Biochemist: What is the target, and where does the binder sit?

Structural biologist: It is 3-isopropylmalate dehydratase from Flavobacteriaceae, possibly just one domain. The site is mostly helical and rich in aromatic residues, with a strand and loops alongside.

Biochemist: The target sequence is: MIQIKDKNGENVEVANLTQAIEQADYFRNFAHSDKLFEKFDRKRQAYWQDMYEKLVAISNLDVEQTKK

The starting binder, a nanobody numbered sequentially along its chain, is: QVQLVESGGGLVQAGGSLRLSCAASGNTLGNYIVGWYRQTPGSQRELVATILRLSGFTAGNTNYVDSVKGRFTISGDNAKNTVYLQMSSLKPEDTAVYYCNLQLFDRGGRPTDAYWGQGTQVTVSS

Computed backbone of the complex, before any changes:
């Protein structure tokens, strides 16, 4: 069972690594055009950027291990 | 089509508690974000809390604005297609009309349909 400590220091359990990477990739680039969401969007993008990097790192470790 | 029904508003004394519900009818919820917003007359709606559920993760991802952290809790019950906002330690400044917003996403996280509820009044007396 894959668990990651997120940017807030909380443990997050990954249900599907491939989907999680795709979803984190989307949300790290997502922003509303409406200024009502500007502060929310910045915080969410930073959160999902951090999550994306951790998920990709796990995926790369799995590939390197399976090559051997 | 999805219809959202808010409930649970009312009058409460400062320090009291209320639980708001946002029930979705229609399609089964998959990947989504539900946000609770509030609005006072003459002001723009402000975000209060969100819960994001994505198929890549087992638990929902919750976020709160600073003014409600520690007092409000957002949660979901996917079996009932309902999202809750538990409000505790209520203050007069929490008085507002509370709206839920549902944004659906496809498997890849792209937004699809979005919906607003009609709102429920919360009044906190001093």
């Amino acid at each position: 069972m894959i668990q990651i400590k997120d940017k807030n220091g909380e443990n997050v359990e990954v249900a599907n690594l491939t989907q999680a990477i795709e979803q984190a990739d989307y949300f790290r680039n997502f922003a509303h055009s409406d200024k009502l969401f500007e502060k929310f969007d910045r915080k969410r993008q930073a959160y999902w950027q951090d999550m994306y990097e951790k998920l990709v790192a796990i995926s790369n470790l799995d590939v390197e291990q399976t090559k051997k | 089509q999805v219809q959202l029904v808010e409930s649970g508003g009312g009058l409460v004394q400062a320090g009291g508690s209320l639980r708001l519900s946002c029930a979705a009818s229609g399609n089964t919820l998959g990947n989504y974000i539900v946000g609770w917003y509030r609005q006072t007359p003459g002001s723009q709606r402000e975000l209060v809390a969100t819960i994001l559920r994505l198929s890549g993760f087992t638990a929902g991802n919750t976020n709160y604005v600073d003014s409600v952290k520690g007092r409000f809790t957002i949660s979901g019950d996917n079996a009932k297609n309902t999202v809750y906002l538990q409000m505790s330690s209520l203050k007069p400044e929490d008085t507002a009309v509370y709206y839920c917003n549902l944004q659906l996403f496809d498997r890849g996280g792209r937004p699809t349909d979005a919906y607003w509820g009609q709102g429920t009044q919360v009044t906190v007396s001093s």

What is the evidence?

Structural biologist: Every structure and outcome here is a computed prediction, not a measurement. Each design is built on, and compared with, the best so far, the incumbent.

Biochemist: What happens with leucine 52 to glycine and threonine 58 to serine, in the binder's CDR2?

Structural biologist: The design ranks lower. Leu52 packs against the target's Phe27 and Trp48, while Thr58 touches Glu13 and Ala15. The variant has no reliable pose. Glycine probably leaves those aromatic rings uncovered, but the pair cannot be separated.

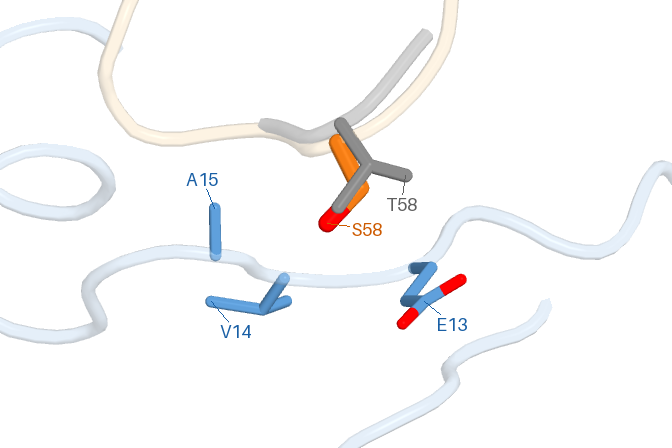
Threonine 58 to serine near the target's Glu13, Val14 and Ala15, with the old side chain gray, the new one orange and target residues blue. Each close-up shows one of several predicted models, with close polar atoms joined by dashes; the text counts only contacts that most of the models share.

Biochemist: And phenylalanine 57 to methionine with threonine 58 to leucine?

Structural biologist: Predicted binding is greatly reduced. The binder's Phe57 sits among the target's Val12, Ala20, Trp48 and Met51, and the variant cannot be placed confidently. Flexible methionine may replace a flat ring poorly, though Leu58 could also contribute.

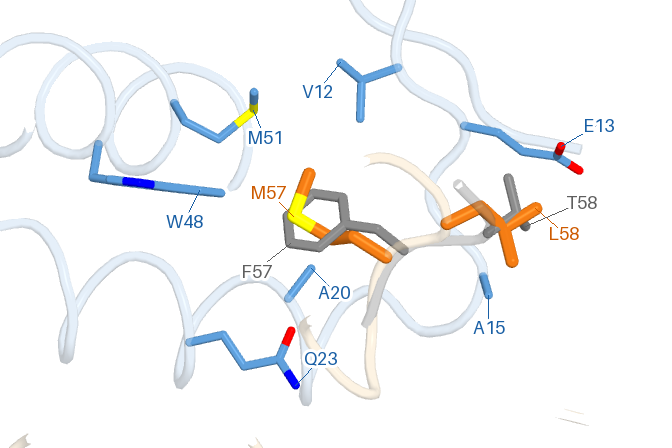
Phenylalanine 57 to methionine and threonine 58 to leucine, near the target's Val12, Glu13, Trp48 and Met51.

Biochemist: What about phenylalanine 57 to threonine, with arginine 110 to tyrosine in CDR3?

Structural biologist: It ranks far worse, with no dependable pose. Small, polar threonine seems ill suited to Phe57's hydrophobic pocket, but Arg110, which rests on the target's Tyr26, changes too.

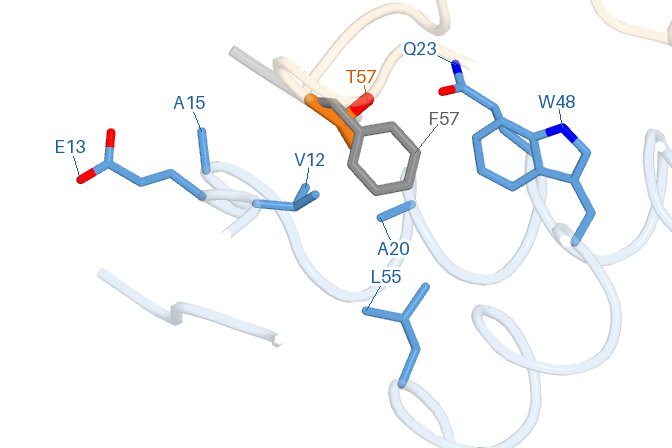
Phenylalanine 57 to threonine, near the target's Val12, Ala20 and Trp48.

Biochemist: How does threonine 58 to asparagine fare?

Structural biologist: Predicted binding is essentially unchanged, so the incumbent stays. Asn58 keeps the backbone hydrogen bond to the target's Glu13 and the packing on Glu13 and Ala15. It adds another hydrogen bond to Glu13, while the binder's Asn61 stops packing on the target's Tyr47. The backbone pairing may matter more here than the side chain.

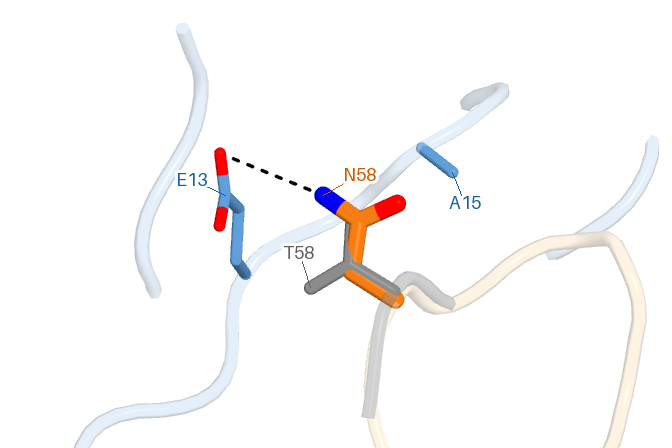
Threonine 58 to asparagine, beside the target's Glu13 and Ala15.

Biochemist: And glycine 56 to histidine?

Structural biologist: The design ranks worse. The backbone of the binder's Gly56 hydrogen-bonds to the target's Ala15, Asn16 and Gln23, an approach that probably leaves little room for a side chain. With histidine, the pose is uncertain.

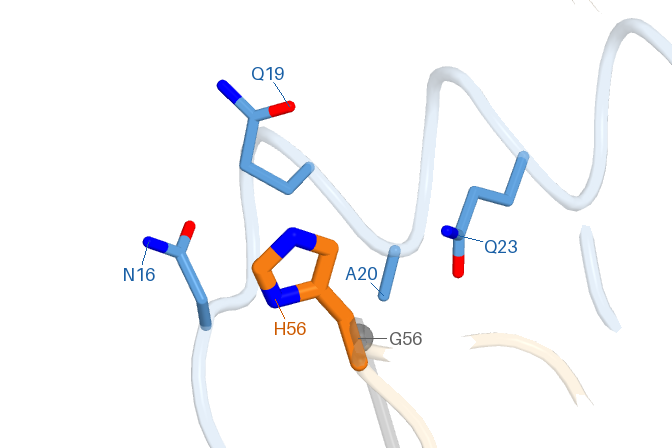
Glycine 56 to histidine, near the target's Asn16, Gln19, Ala20 and Gln23.

Biochemist: What does phenylalanine 57 to valine do?

Structural biologist: Predicted affinity is much lower, and no convincing pose emerges. This substitution comes alone, so it shows that a hydrophobic side chain is not enough. Valine is presumably too short to span the space between the target's Val12, Ala20, Trp48 and Met51.

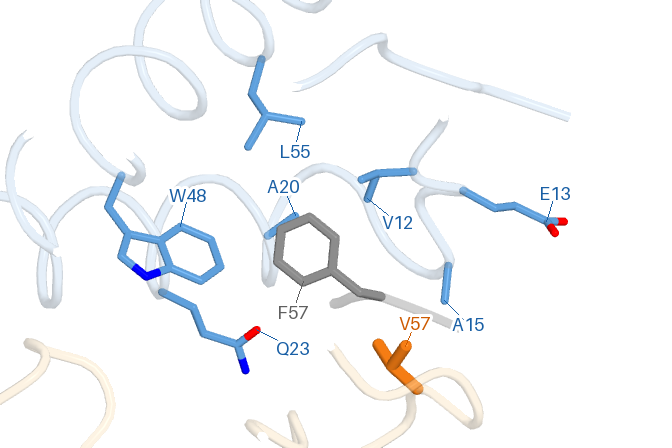
Phenylalanine 57 to valine, laid onto the earlier pose, near the target's Val12, Ala20 and Trp48.

Biochemist: What about glycine 109 to aspartate, in CDR3?

Structural biologist: The design ranks higher and becomes the incumbent. Gly109 only grazes the target's Gln23, Tyr26 and Phe27, and Asp109 merely brushes Tyr26. Elsewhere, the binder's Ile33 gains packing on Phe27. The local contacts don't explain the gain; perhaps replacing glycine steadies the loop.

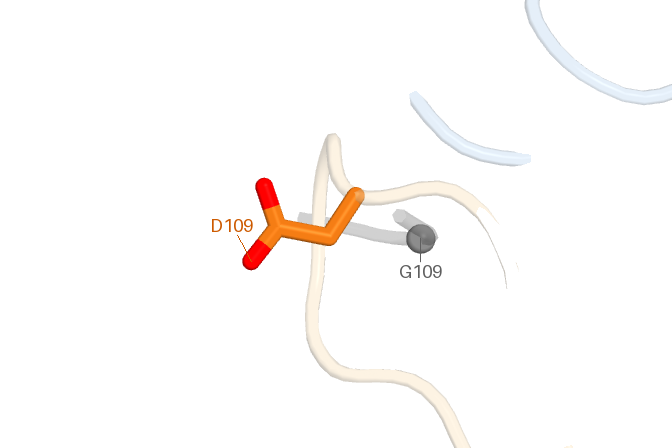
Glycine 109 to aspartate, with the old binder laid onto the new pose and no target residue close enough to draw.

Biochemist: And glycine 56 to isoleucine?

Structural biologist: The modelled interface deteriorates sharply, leaving no trustworthy pose. A bulky, branched side chain plausibly keeps the binder's backbone from reaching its hydrogen-bond partners, the target's Ala15, Asn16 and Gln23.

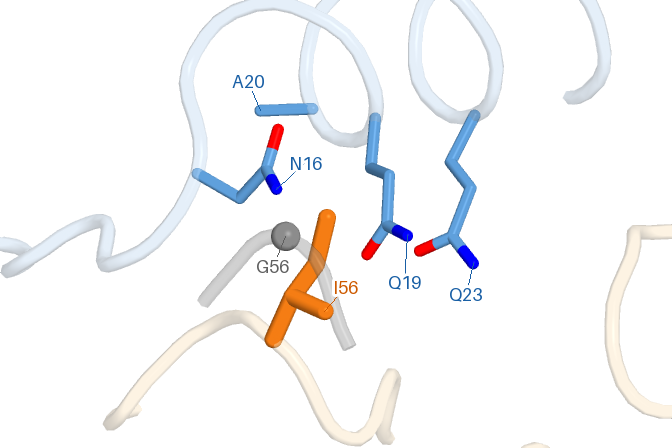
Glycine 56 to isoleucine, near the target's Asn16, Gln19, Ala20 and Gln23.

Biochemist: How about glycine 56 to aspartate with arginine 110 to histidine?

Structural biologist: That ranks far lower, and its placement is unresolved. In this incumbent, Arg110 hardly meets the target's Tyr26, whereas Gly56 is closely engaged. Crowding at 56 is the likelier cause, although neither substitution is isolated.

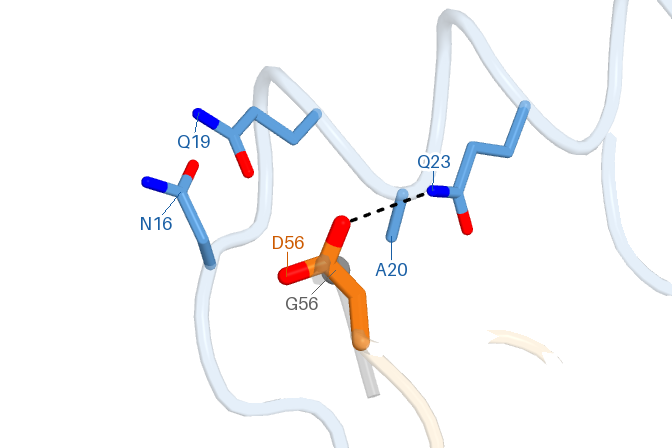
Glycine 56 to aspartate, near the target's Asn16, Gln19, Ala20 and Gln23.

Biochemist: What comes of serine 55 to valine and phenylalanine 57 to leucine?

Structural biologist: Predicted binding is strongly reduced, with no settled pose. The binder's Ser55 hydrogen-bonds to the target's Gln19 and Gln23, which valine's side chain cannot do, and leucine offers the pocket less surface than Phe57. Either could be responsible.

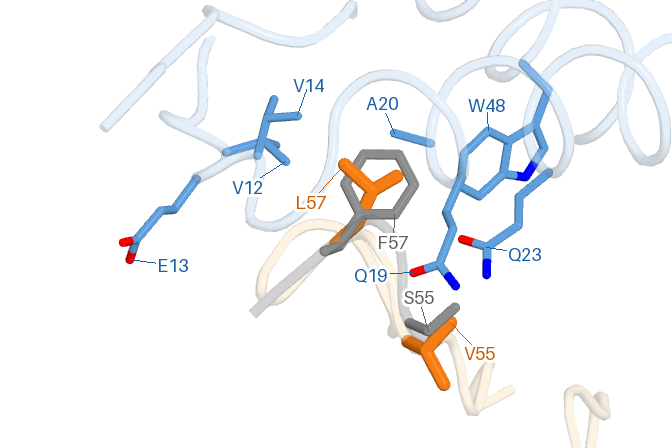
Serine 55 to valine and phenylalanine 57 to leucine, near the target's Val12, Gln19, Gln23 and Trp48.

Biochemist: And isoleucine 33 to leucine, in CDR1, with aspartate 109 to valine?

Structural biologist: The modelled interface improves, and both substitutions are carried forward. Where Asp109 brushes the target's Tyr26, Val109 packs against Gln23 and Tyr26. Leu33 gives up Ile33's contact with the target's Phe27 and finds no consistent partner. A nonpolar side chain against the tyrosine ring is an appealing explanation, but the pair shares the credit.

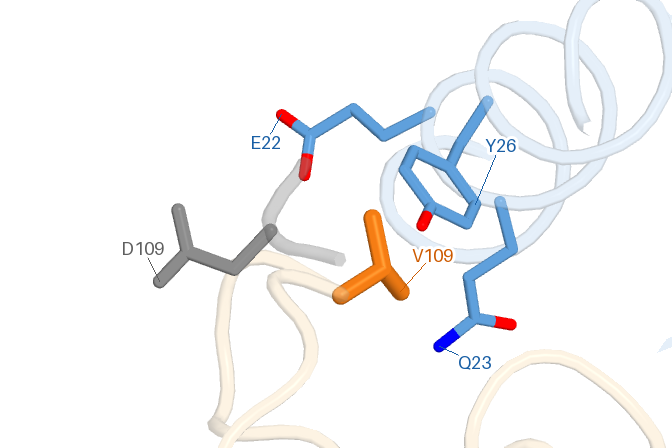
Aspartate 109 to valine, with the old binder laid onto the new pose, near the target's Glu22, Gln23 and Tyr26.

Biochemist: What does serine 55 to proline do?

Structural biologist: It ranks worse. Pro55 still lies against the target's Gln19 and Gln23, but the hydrogen bonds are gone. The binder's Phe57 picks up contact with the target's Val14, apparently too little to compensate. These glutamines seem to prefer a polar partner.

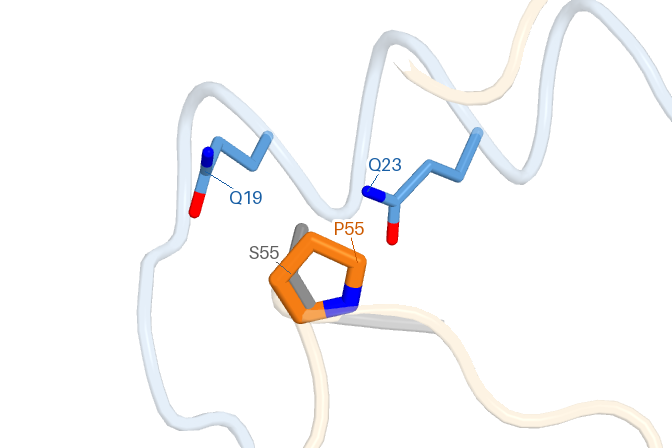
Serine 55 to proline, beside the target's Gln19 and Gln23.

Biochemist: What about leucine 54 to tyrosine with phenylalanine 57 to tyrosine?

Structural biologist: Predicted affinity is far lower, and the variant has no credible pose. The binder's Leu54 nestles against the target's Gln23, Phe27 and Trp48. Tyrosine may be too large there, or the added hydroxyl at 57 may suit the hydrophobic pocket badly.

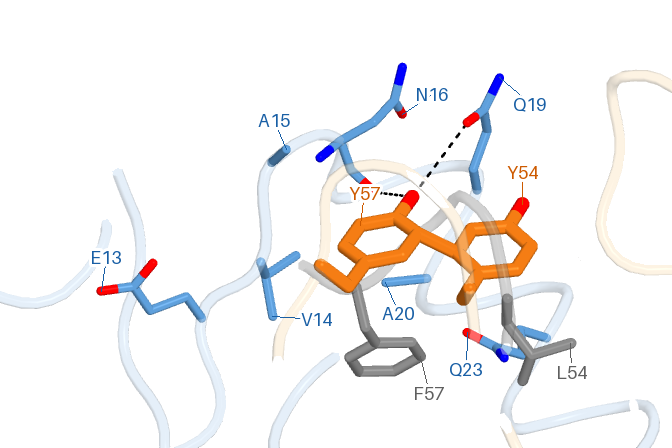
Leucine 54 and phenylalanine 57 to tyrosine, near the target's Ala15, Gln19, Ala20 and Gln23.

Biochemist: And threonine 58 to serine with glutamine 103 to glutamate, in CDR3?

Structural biologist: Predicted binding is improved, making this the incumbent. Ser58 keeps the backbone bond and packing with the target's Glu13 but loses Ala15. Gln103 has no stable contact, whereas Glu103 packs against and hydrogen-bonds to the target's His32. The binder's Phe105 also reaches the target's Phe30. A carboxylate is a good partner for histidine, so Glu103 plausibly helps, though it is not tested alone.

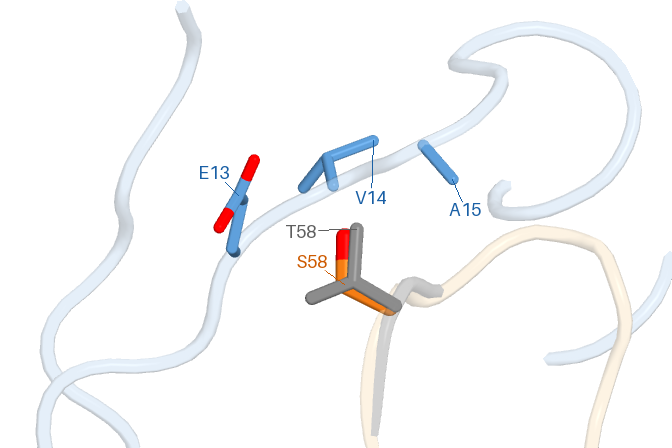
Threonine 58 to serine, beside the target's Glu13, Val14 and Ala15.

Biochemist: What happens with valine 109 to glycine?

Structural biologist: The design ranks lower. Val109 here packs on the target's Glu22, Gln23 and Tyr26, while glycine only skims that helix. The binder's Phe105 also loses the target's Tyr26 and Phe30. This reversion isolates valine's advantage over glycine, which may combine direct packing with a steadier CDR3.

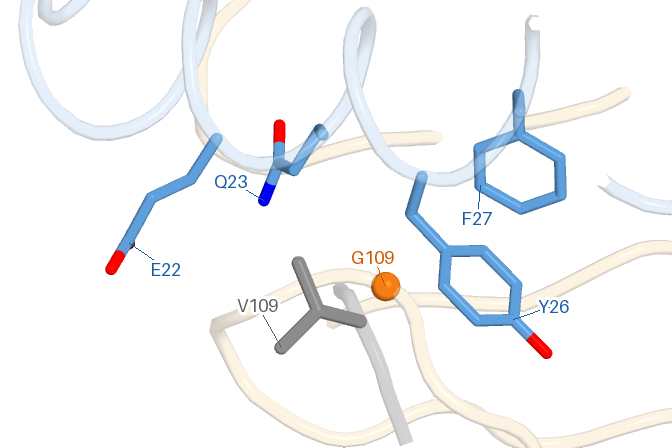
Valine 109 to glycine, near the target's Glu22, Gln23, Tyr26 and Phe27.

Biochemist: And glycine 108 to alanine?

Structural biologist: Predicted binding is reduced. Gly108 lightly touches the target's Gln23, Tyr26 and Phe27; Ala108 makes no lasting contact, although the binder's Val109 gains Phe27. The contacts hardly account for the loss. The loop may need a bend that favors glycine.

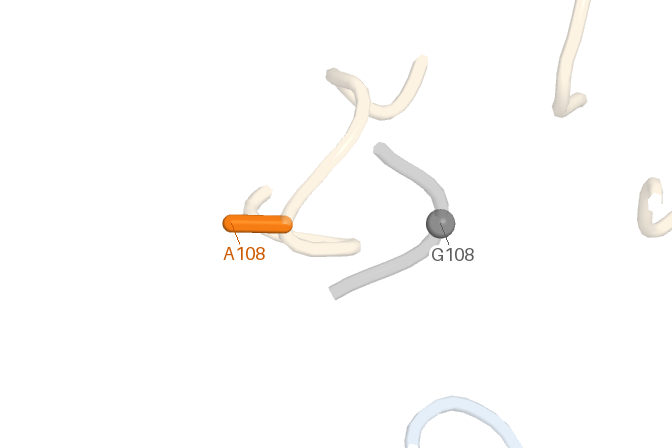
Glycine 108 to alanine, with the old binder laid onto the new pose and no target residue near enough to show.

Biochemist: How do glycine 30 to threonine, in CDR1, and glycine 56 to valine fare?

Structural biologist: The modelled interface deteriorates. Neither residue at binder position 30 engages the target consistently. Val56 keeps the backbone bond to the target's Ala15 and packs on Gln19 and Ala20, but loses the bonds to Asn16 and Gln23. The binder's Ser55 and Asn61 lose hydrogen bonds too, despite new contacts from its Leu47, Phe57 and Ser58. Valine seems to fit only by disturbing the polar network, though Thr30 may contribute.

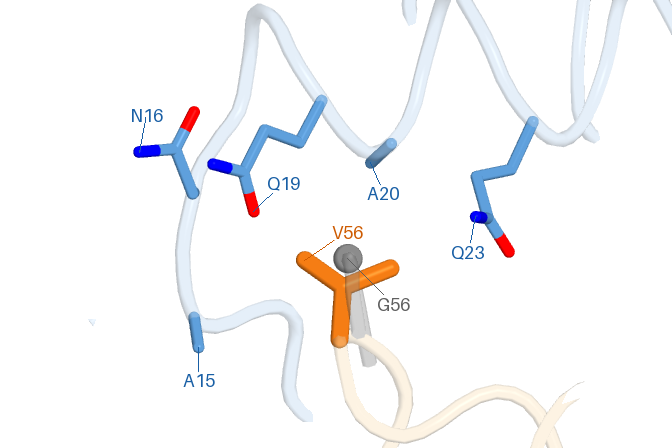
Glycine 56 to valine, near the target's Ala15, Asn16, Gln19, Ala20 and Gln23.

Biochemist: What about threonine 28 to asparagine, in CDR1, with serine 55 to alanine?

Structural biologist: It ranks worse. Binder position 28 has no regular contact before or after. Ala55 lacks serine's hydrogen bonds and only grazes the target's Ala15, Gln19 and Gln23. The missing hydroxyl is the probable cause, consistent with the proline result.

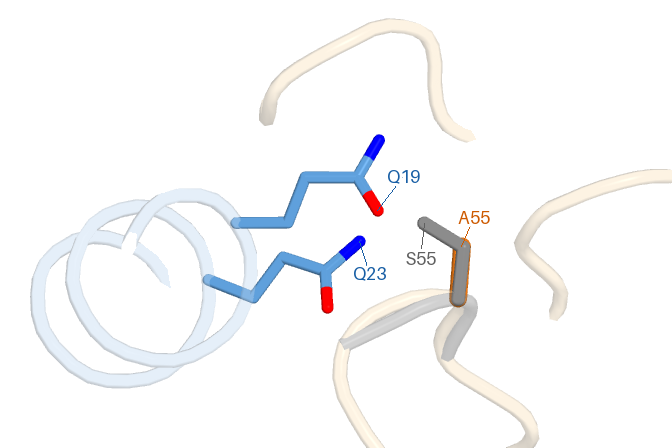
Serine 55 to alanine, beside the target's Gln19 and Gln23.

Biochemist: Which design is best overall?

Structural biologist: The one carrying isoleucine 33 to leucine, threonine 58 to serine, glutamine 103 to glutamate and glycine 109 to valine. It ranks far better than the start, with moderate confidence in its predicted interface. In this model, its Leu33 packs on the target's Arg44.

Its sequence is: QVQLVESGGGLVQAGGSLRLSCAASGNTLGNYLVGWYRQTPGSQRELVATILRLSGFSAGNTNYVDSVKGRFTISGDNAKNTVYLQMSSLKPEDTAVYYCNLELFDRGVRPTDAYWGQGTQVTVSS

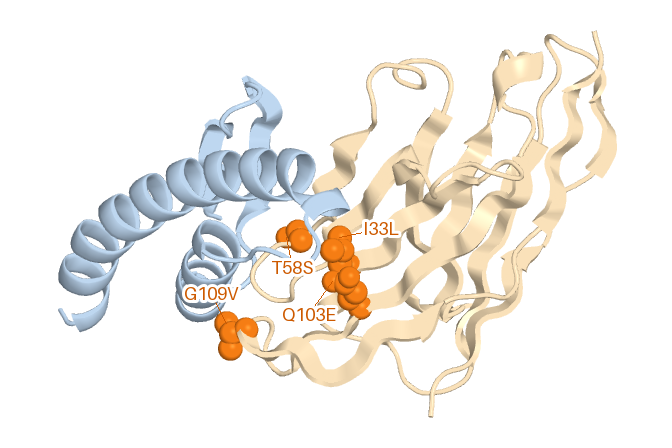
The final complex, target pale blue and binder pale orange, with side chains that differ from the start as orange spheres.

Biochemist: So what does this target want from a binder?

Structural biologist: The predictions favor a closely fitted CDR2: phenylalanine at 57 for the pocket around the target's Trp48, glycine at 56 for close backbone hydrogen bonding, and serine at 55 for the target's Gln19 and Gln23. Position 58 accepts small polar residues while pairing with the backbone of the target's Glu13. The binder's Leu52 and Leu54 cover the target's Phe27 and Trp48, though neither is varied alone. Its framework Tyr37, Leu47 and Asn61, all untested, meet the target's Phe37, Phe40 and Tyr47.

In CDR3, the predictions favor glycine at 108, valine at 109 and Phe105 against the target's aromatic patch around Tyr26, and probably glutamate at 103 facing the target's His32. They argue against adding a side chain at 56 or 108, removing the hydroxyl at 55, or shrinking the ring at 57.